Interviewer: What surface does this minibinder cover?

Designer: It lies across a sheet of the human Mucin-1 SEA domain and reaches a neighbouring helix and loops. The structures and outcomes are plausible, but all are computed rather than measured.

Interviewer: The target sequence is: GVSFFFLSFHISNLQFNSSLEDPSTDYYQELQRDISEMFLQIYKQGGFLGLSNIKFRPGSVVVQLTLAFREGTINVHDVETQFNQYKTEAASRYNLTISDVSVSDVPFPF

The starting binder is: SVYEVIALIEKSIKKLKENPLTDDLRAEMVETLLGVAEYAGNEGMYNYLKNDRKTFSKKELIMLFRFFLNNAKAEAAQ

Predicted complex (target, then binder):
């Protein structure tokens, strides 16, 4: 099977605006690309099958997304730990100041 | 096209929801997922679906189709 993990985090050095509601804008596409590349670097070890369902919400910028892994290759704690360990690289490489990380194996309510 | 892939995925999810999961339906859905993964260029998922030969539940198949549907819809919107 496939293990799905649901992540939510804040990017405190970005501001949300209507461009992040429109996938055709430069802001949306550049942020989505940076986030996608970052997650590929974090989880480049075996078992990672990709991400989907990226959503941006008001706040600074709240990001919600879904990760897919081969079942049995990682658990929710290790997903969270590896993401939190990458925060320094996220700031220096992508200029993303990440906070308020939440990882669940159950979808977030909306 | 991305729109044909979206239609195929939505049809597959509907078929899974409306019918019992027989061995024939499971095989059909896995073959469909292989084609979708190939279209998406997701080599890791394609190889997993092809080589690991796991028995997928109805819930797992629907979640896999939704994973690809969300990505395909995002591509179509850009």
């Amino acid at each position: 099977g496939v293990s799905f993990f649901f992540l939510s985090f804040h990017i405190s050095n970005l501001q949300f605006n209507s461009s992040l509601e429109d996938p055709s804008t430069d802001y949306y596409q550049e942020l989505q690309r940076d986030i996608s590349e970052m997650f590929l670097q974090i989880y480049k070890q075996g078992g990672f099958l990709g991400l989907s369902n990226i959503k941006f919400r008001p706040g600074s910028v709240v990001v919600q997304l879904t990760l897919a892994f081969r079942e049995g290759t990682i658990n929710v704690h290790d997903v969270e730990t590896q993401f939190n360990q990458y925060k320094t690289e996220a700031a220096s490489r992508y200029n993303l100041t990440i906070s308020d990380v939440s990882v669940s194996d159950v979808p977030f309510p909306f | 096209s991305v729109y044909e892939v979206i239609a195929l995925i939505e049809k597959s999810i509907k078929k899974l929801k409306e019918n019992p999961l027989t061995d024939d339906l499971r095989a059909e859905m896995v073959e469909t997922l292989l084609g979708v993964a190939e279209y998406a260029g997701n080599e890791g998922m394609y190889n997993y679906l092809k080589n690991d030969r796991k028995t997928f539940s109805k819930k797992e198949l629907i979640m896999l189709f939704r994973f690809f549907l969300n990505n395909a819809k995002a591509e179509a919107a850009q």

Would Y48E hurt how this binder sticks?

Designer: No, it is predicted to help greatly, and becomes the incumbent, the design to beat. In binder helix 3, Tyr48 touches the target's Gly1, Val2, Leu49 and Arg70. Glutamate gives up Val2 and Leu49, keeps a hydrogen bond to Gly1's backbone and forms a salt bridge with Arg70. Binder Met45, Asp52 and Lys54 also gain contacts, so removing the ring may let this region settle closer.

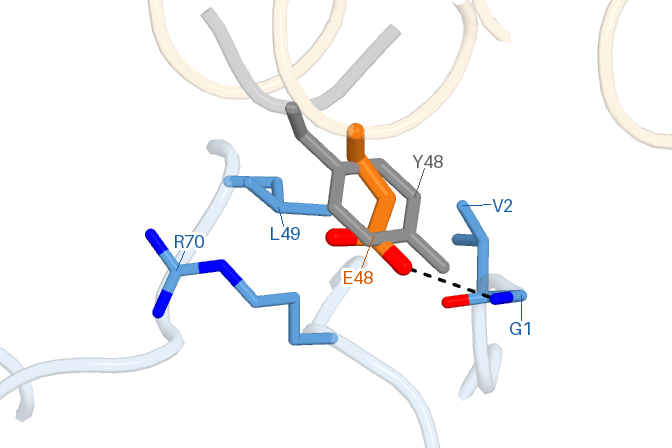
Y48E, old side chain gray and new orange, with target Gly1, Val2, Leu49 and Arg70 in blue. The close-ups each come from a single predicted structure, whose polar contacts are dashed; the discussion ignores those that don't recur across predictions.

Interviewer: Is D52L favourable or unfavourable for binding?

Designer: Unfavourable, by prediction, so it is dropped. Binder Asp52, in helix 3, hydrogen-bonds to the backbone of target Gly1. Leucine's side chain cannot, and finds no lasting contact, which probably explains the loss.

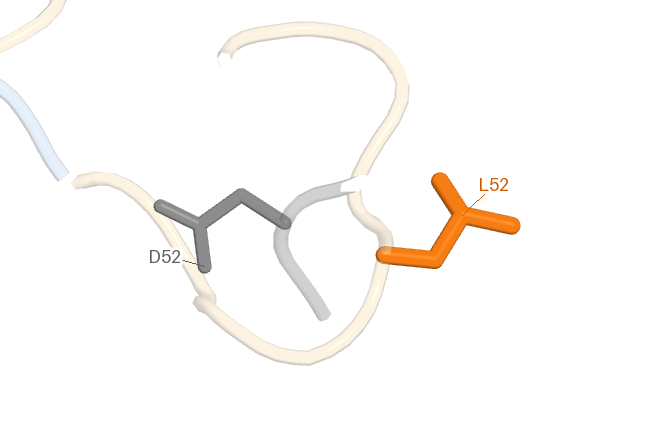
D52L, with the old binder laid onto the new pose.

Interviewer: Is N47D/N51E/E60N/A74Q likely to hurt the interaction?

Designer: No, predicted binding stays about the same, and the incumbent stands. In binder helix 4, Asn60 hydrogen-bonds to target Val2's backbone, and Gln74 to target Tyr28, Gln32 and Ile54. The new acids hardly engage, and binder Lys54 loses its salt bridge to target Glu71, so gains and losses may cancel.

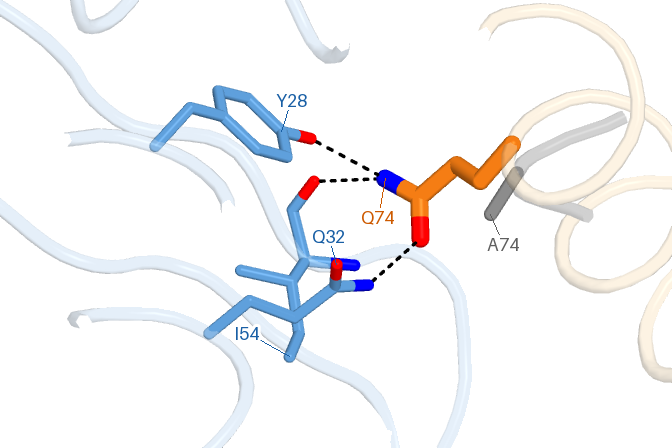
A74Q with target Tyr28, Gln32 and Ile54.

Interviewer: Is E60N/R66M/N70G/A74Q expected to enhance or reduce affinity?

Designer: It is expected to enhance it slightly, and all four substitutions carry forward. Binder Asn60 replaces an acid near target Glu71 and bonds to target Val2's backbone. Binder Gln74 hydrogen-bonds to Tyr28 and Gln32 on the target helix, which alanine scarcely reaches. Binder Met66 and Gly70 only graze target Asn53. No single substitution can take the credit.

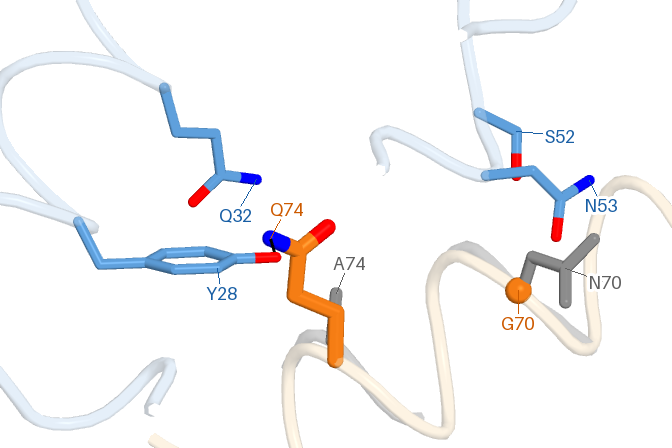
A74Q/N70G with target Tyr28, Gln32, Ser52 and Asn53.

Interviewer: Would N42W/D52Y/F67L/N71V hurt binding?

Designer: Yes, it's predicted to hurt badly. In the incumbent, Asn42, Asp52 and Asn71 all hydrogen-bond to target backbone, while Phe67, in helix 4, rests on the target's Phe4, Gly50, Leu51, Ser52 and Ala68. The variant cannot be placed reliably, so blaming the loss of those contacts is an inference.

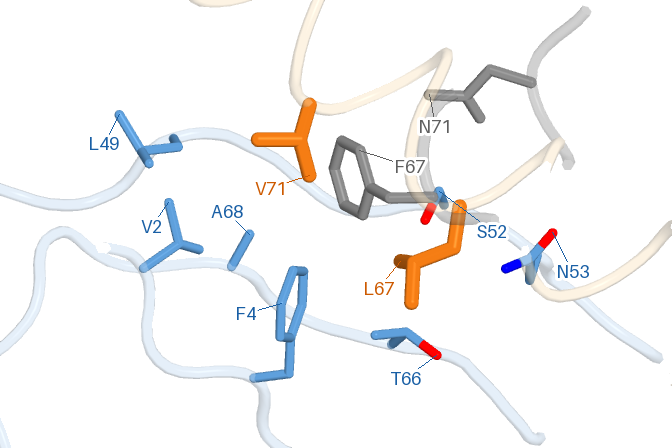
F67L/N71V with target residues including Phe4, Ser52 and Ala68.

Interviewer: State whether G44Y is favourable or unfavourable.

Designer: Neither; it looks neutral in the prediction and isn't kept. Binder Gly44, in helix 3, only brushes target Leu49. Tyrosine lies against it properly, but contacts lost elsewhere may offset that.

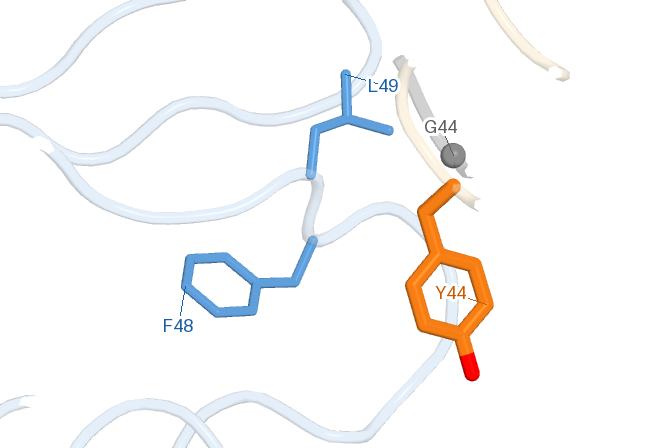
G44Y with target Phe48 and Leu49.

Interviewer: Is A77V likely to harm the interaction?

Designer: No, modelled binding hardly moves, and alanine stays. Near the end of binder helix 4, it already touches target Pro23. Valine adds the neighbouring Ser24, apparently too little to matter.

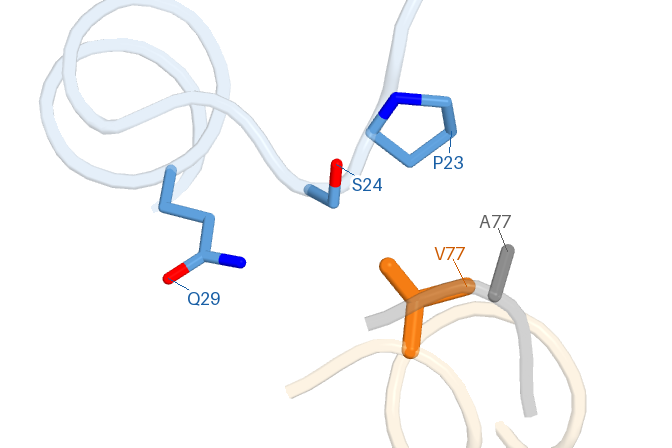
A77V with target Pro23, Ser24 and Gln29.

Interviewer: Should M45F/D52Y/F67L/Q74V raise or lower affinity?

Designer: It is expected to lower it sharply. No trustworthy pose emerges. The substitutions replace the binder's Met45, which touches target Val2 and Leu49, along with two hydrogen-bonding side chains and the Phe67 ring. This step shares D52Y/F67L with the earlier large loss, which casts suspicion on that pair without isolating either.

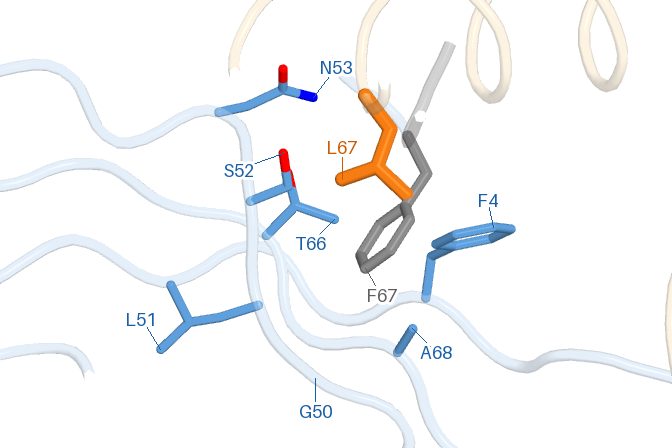
F67L with target residues including Phe4, Gly50, Leu51 and Ser52.

Interviewer: Would N42F/N60L/L64V/A77W weaken the binder's hold?

Designer: Yes, it's predicted to. Binder Asn42, in a loop, and Asn60 hydrogen-bond to the backbone of target Leu49 and Val2, respectively. Their hydrophobic replacements cannot, although Leu60 reaches target Phe4. Binder Val64 loses target Val2, and Trp77 touches only target Pro23, as alanine does. The missing bonds may contribute.

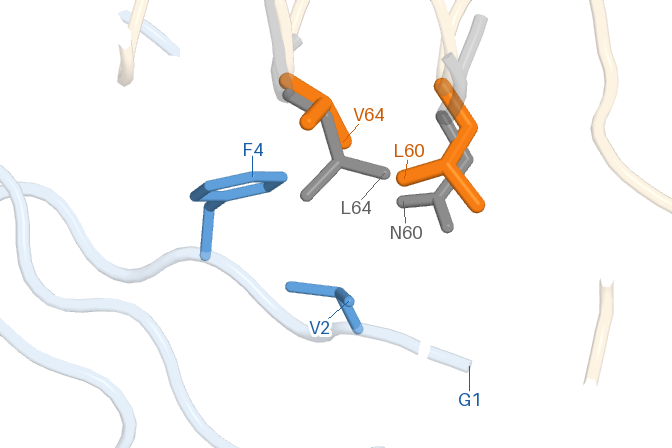
N60L/L64V with target Gly1, Val2 and Phe4.

Interviewer: Is L64T favourable or unfavourable?

Designer: Neither, as computed, so leucine stays. Binder Leu64, in helix 4, sits against target Val2 and Phe4, which the smaller threonine only skims. New contacts from binder Phe56 and Lys59 may compensate.

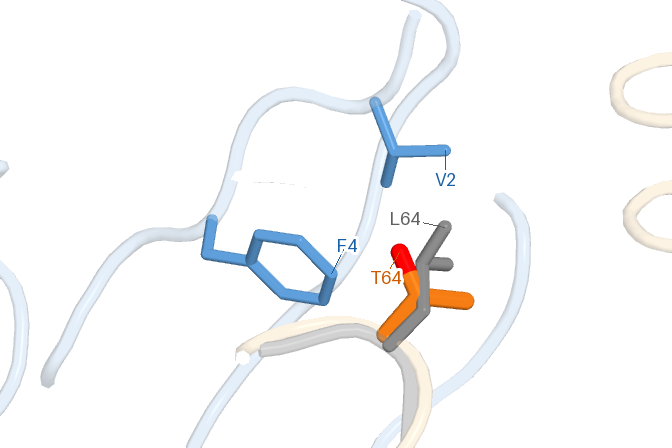
L64T with target Val2 and Phe4.

Interviewer: Could M45L/T55L/M63E/F67Y hurt the interaction?

Designer: Yes, the prediction is weaker binding. Binder Met63 covers target Phe4 and Phe6; glutamate loses Phe6 and brings charge to an aromatic patch, a plausible cost. Binder Tyr67 keeps the ring's contacts and adds a bond to target Leu51's backbone. The binder's Leu45 retains methionine's partners, and its position 55 stays out of contact.

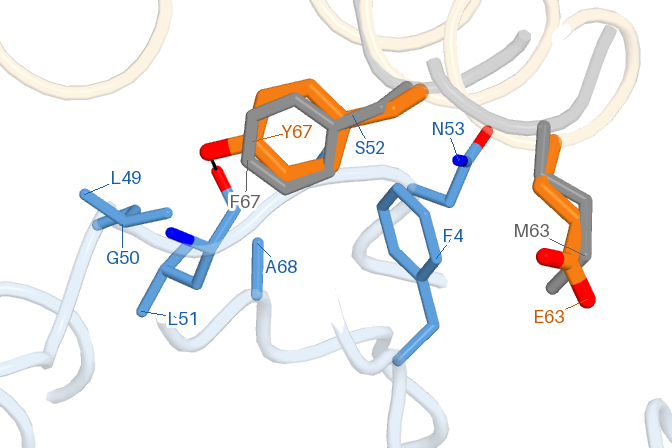
F67Y/M63E with target residues including Phe4, Leu51 and Ala68.

Interviewer: Is N60F affinity-enhancing or affinity-reducing?

Designer: Expected to be neither, so binder Asn60 remains. Phenylalanine exchanges the backbone hydrogen bond for hydrophobic contact with target Val2 and Phe4, seemingly an even trade.

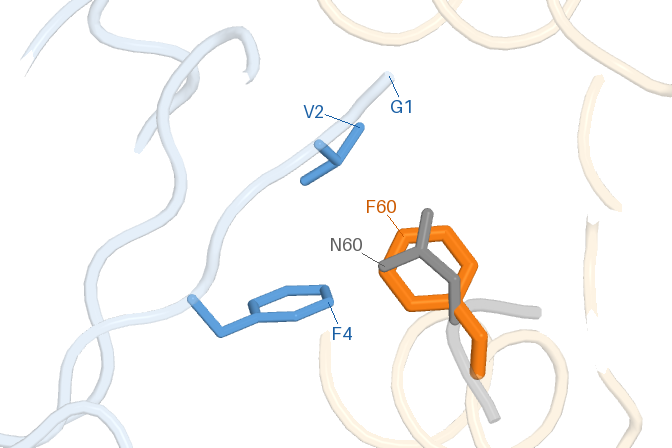
N60F with target Gly1, Val2 and Phe4.

Interviewer: Would G44L/T55N/F67H/Q74I hurt how it sticks?

Designer: Yes, it's predicted to hurt. Binder His67, smaller and more polar than phenylalanine, loses target Gly50 and Ala68. Binder Ile74 cannot hydrogen-bond to target Tyr28 and Gln32, and the other two substitutions make only glancing contact. Either loss could matter.

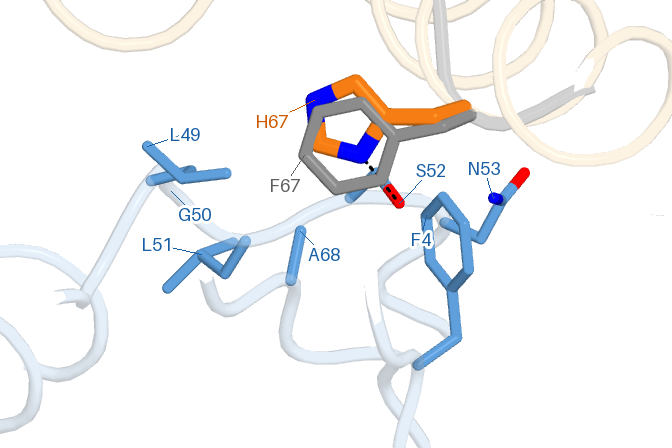
F67H with target residues including Phe4, Gly50, Ser52 and Ala68.

Interviewer: State whether E48V is favourable or unfavourable.

Designer: Favourable in the prediction, and it becomes the incumbent. Binder Glu48 bonds to target Gly1's backbone and leans on target Arg70. Valine gives up that bond, keeps Arg70 and adds target Leu49. Since valine beats glutamate and glutamate beats tyrosine, a compact fit may matter more here than charge.

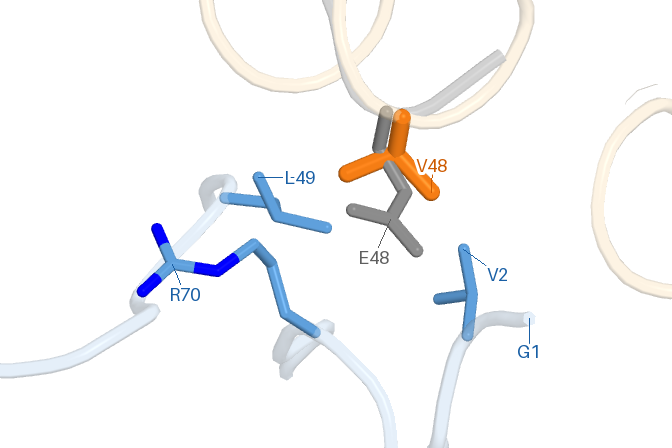
E48V with target Gly1, Val2, Leu49 and Arg70.

Interviewer: Is D52H/M63L/L64V/Q78W likely to hurt?

Designer: Yes, though the predicted loss is slight. Binder His52 loses the bond to target Gly1, Leu63 loses target Phe6, and binder Gln74 lets go of the target helix. At the binder's tip, Trp78 bonds to target Pro23's backbone instead of target Gln32, perhaps a partial offset.

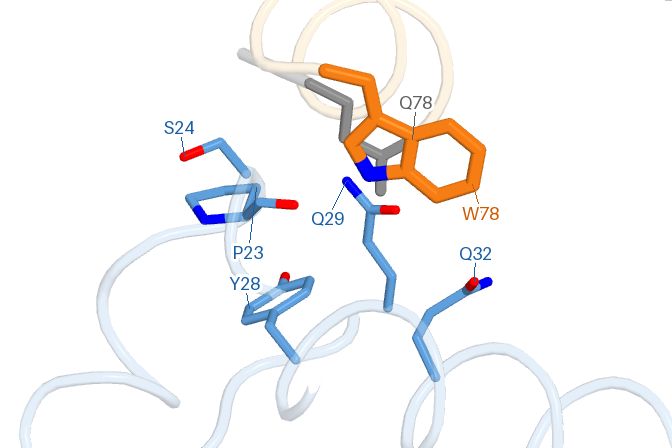
Q78W with target Pro23, Ser24, Tyr28, Gln29 and Gln32.

Interviewer: Is F56Q expected to enhance or reduce affinity?

Designer: Expected to do neither, and it isn't kept. Binder Phe56, in a loop, touches target Gly1, while glutamine makes no stable contact, suggesting that this touch is dispensable.

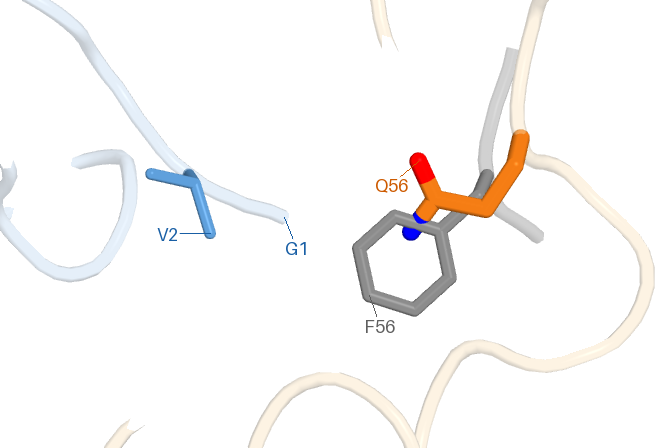
F56Q with target Gly1 and Val2.

Interviewer: Which design ranks highest overall?

Designer: The one carrying Y48V/E60N/R66M/N70G/A74Q, predicted to bind far better than the start, with a confidently modelled interface: SVYEVIALIEKSIKKLKENPLTDDLRAEMVETLLGVAEYAGNEGMYNVLKNDRKTFSKKNLIMLFMFFLGNAKQEAAQ

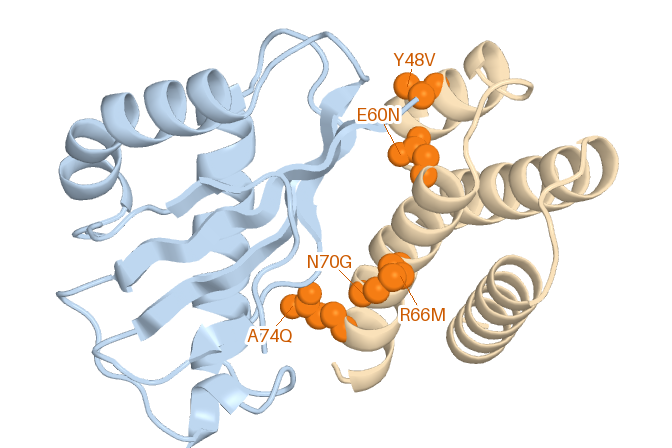
The final complex, target pale blue and binder pale orange, with side chains that differ from the start as orange spheres.

Interviewer: What does this target want from a binder?

Designer: The predictions favour a compact side chain at binder position 48, against target Leu49 and Arg70, and aspartate at 52, bonding to target Gly1. Single substitutions support both.

Combined substitutions suggest, less firmly, keeping the binder's Phe67 and Met63 on the sheet around target Phe4, its Asn42 and Asn71 bonding to target backbone, and its Gln74 against target Tyr28 and Gln32. Binder positions 44, 56, 60, 64 and 77 each tolerate a substitution without gain.

The predictions argue against tyrosine at 48, and probably against charge at 63, a smaller side chain at 67, or trading several hydrogen-bonding residues for hydrophobic ones at once.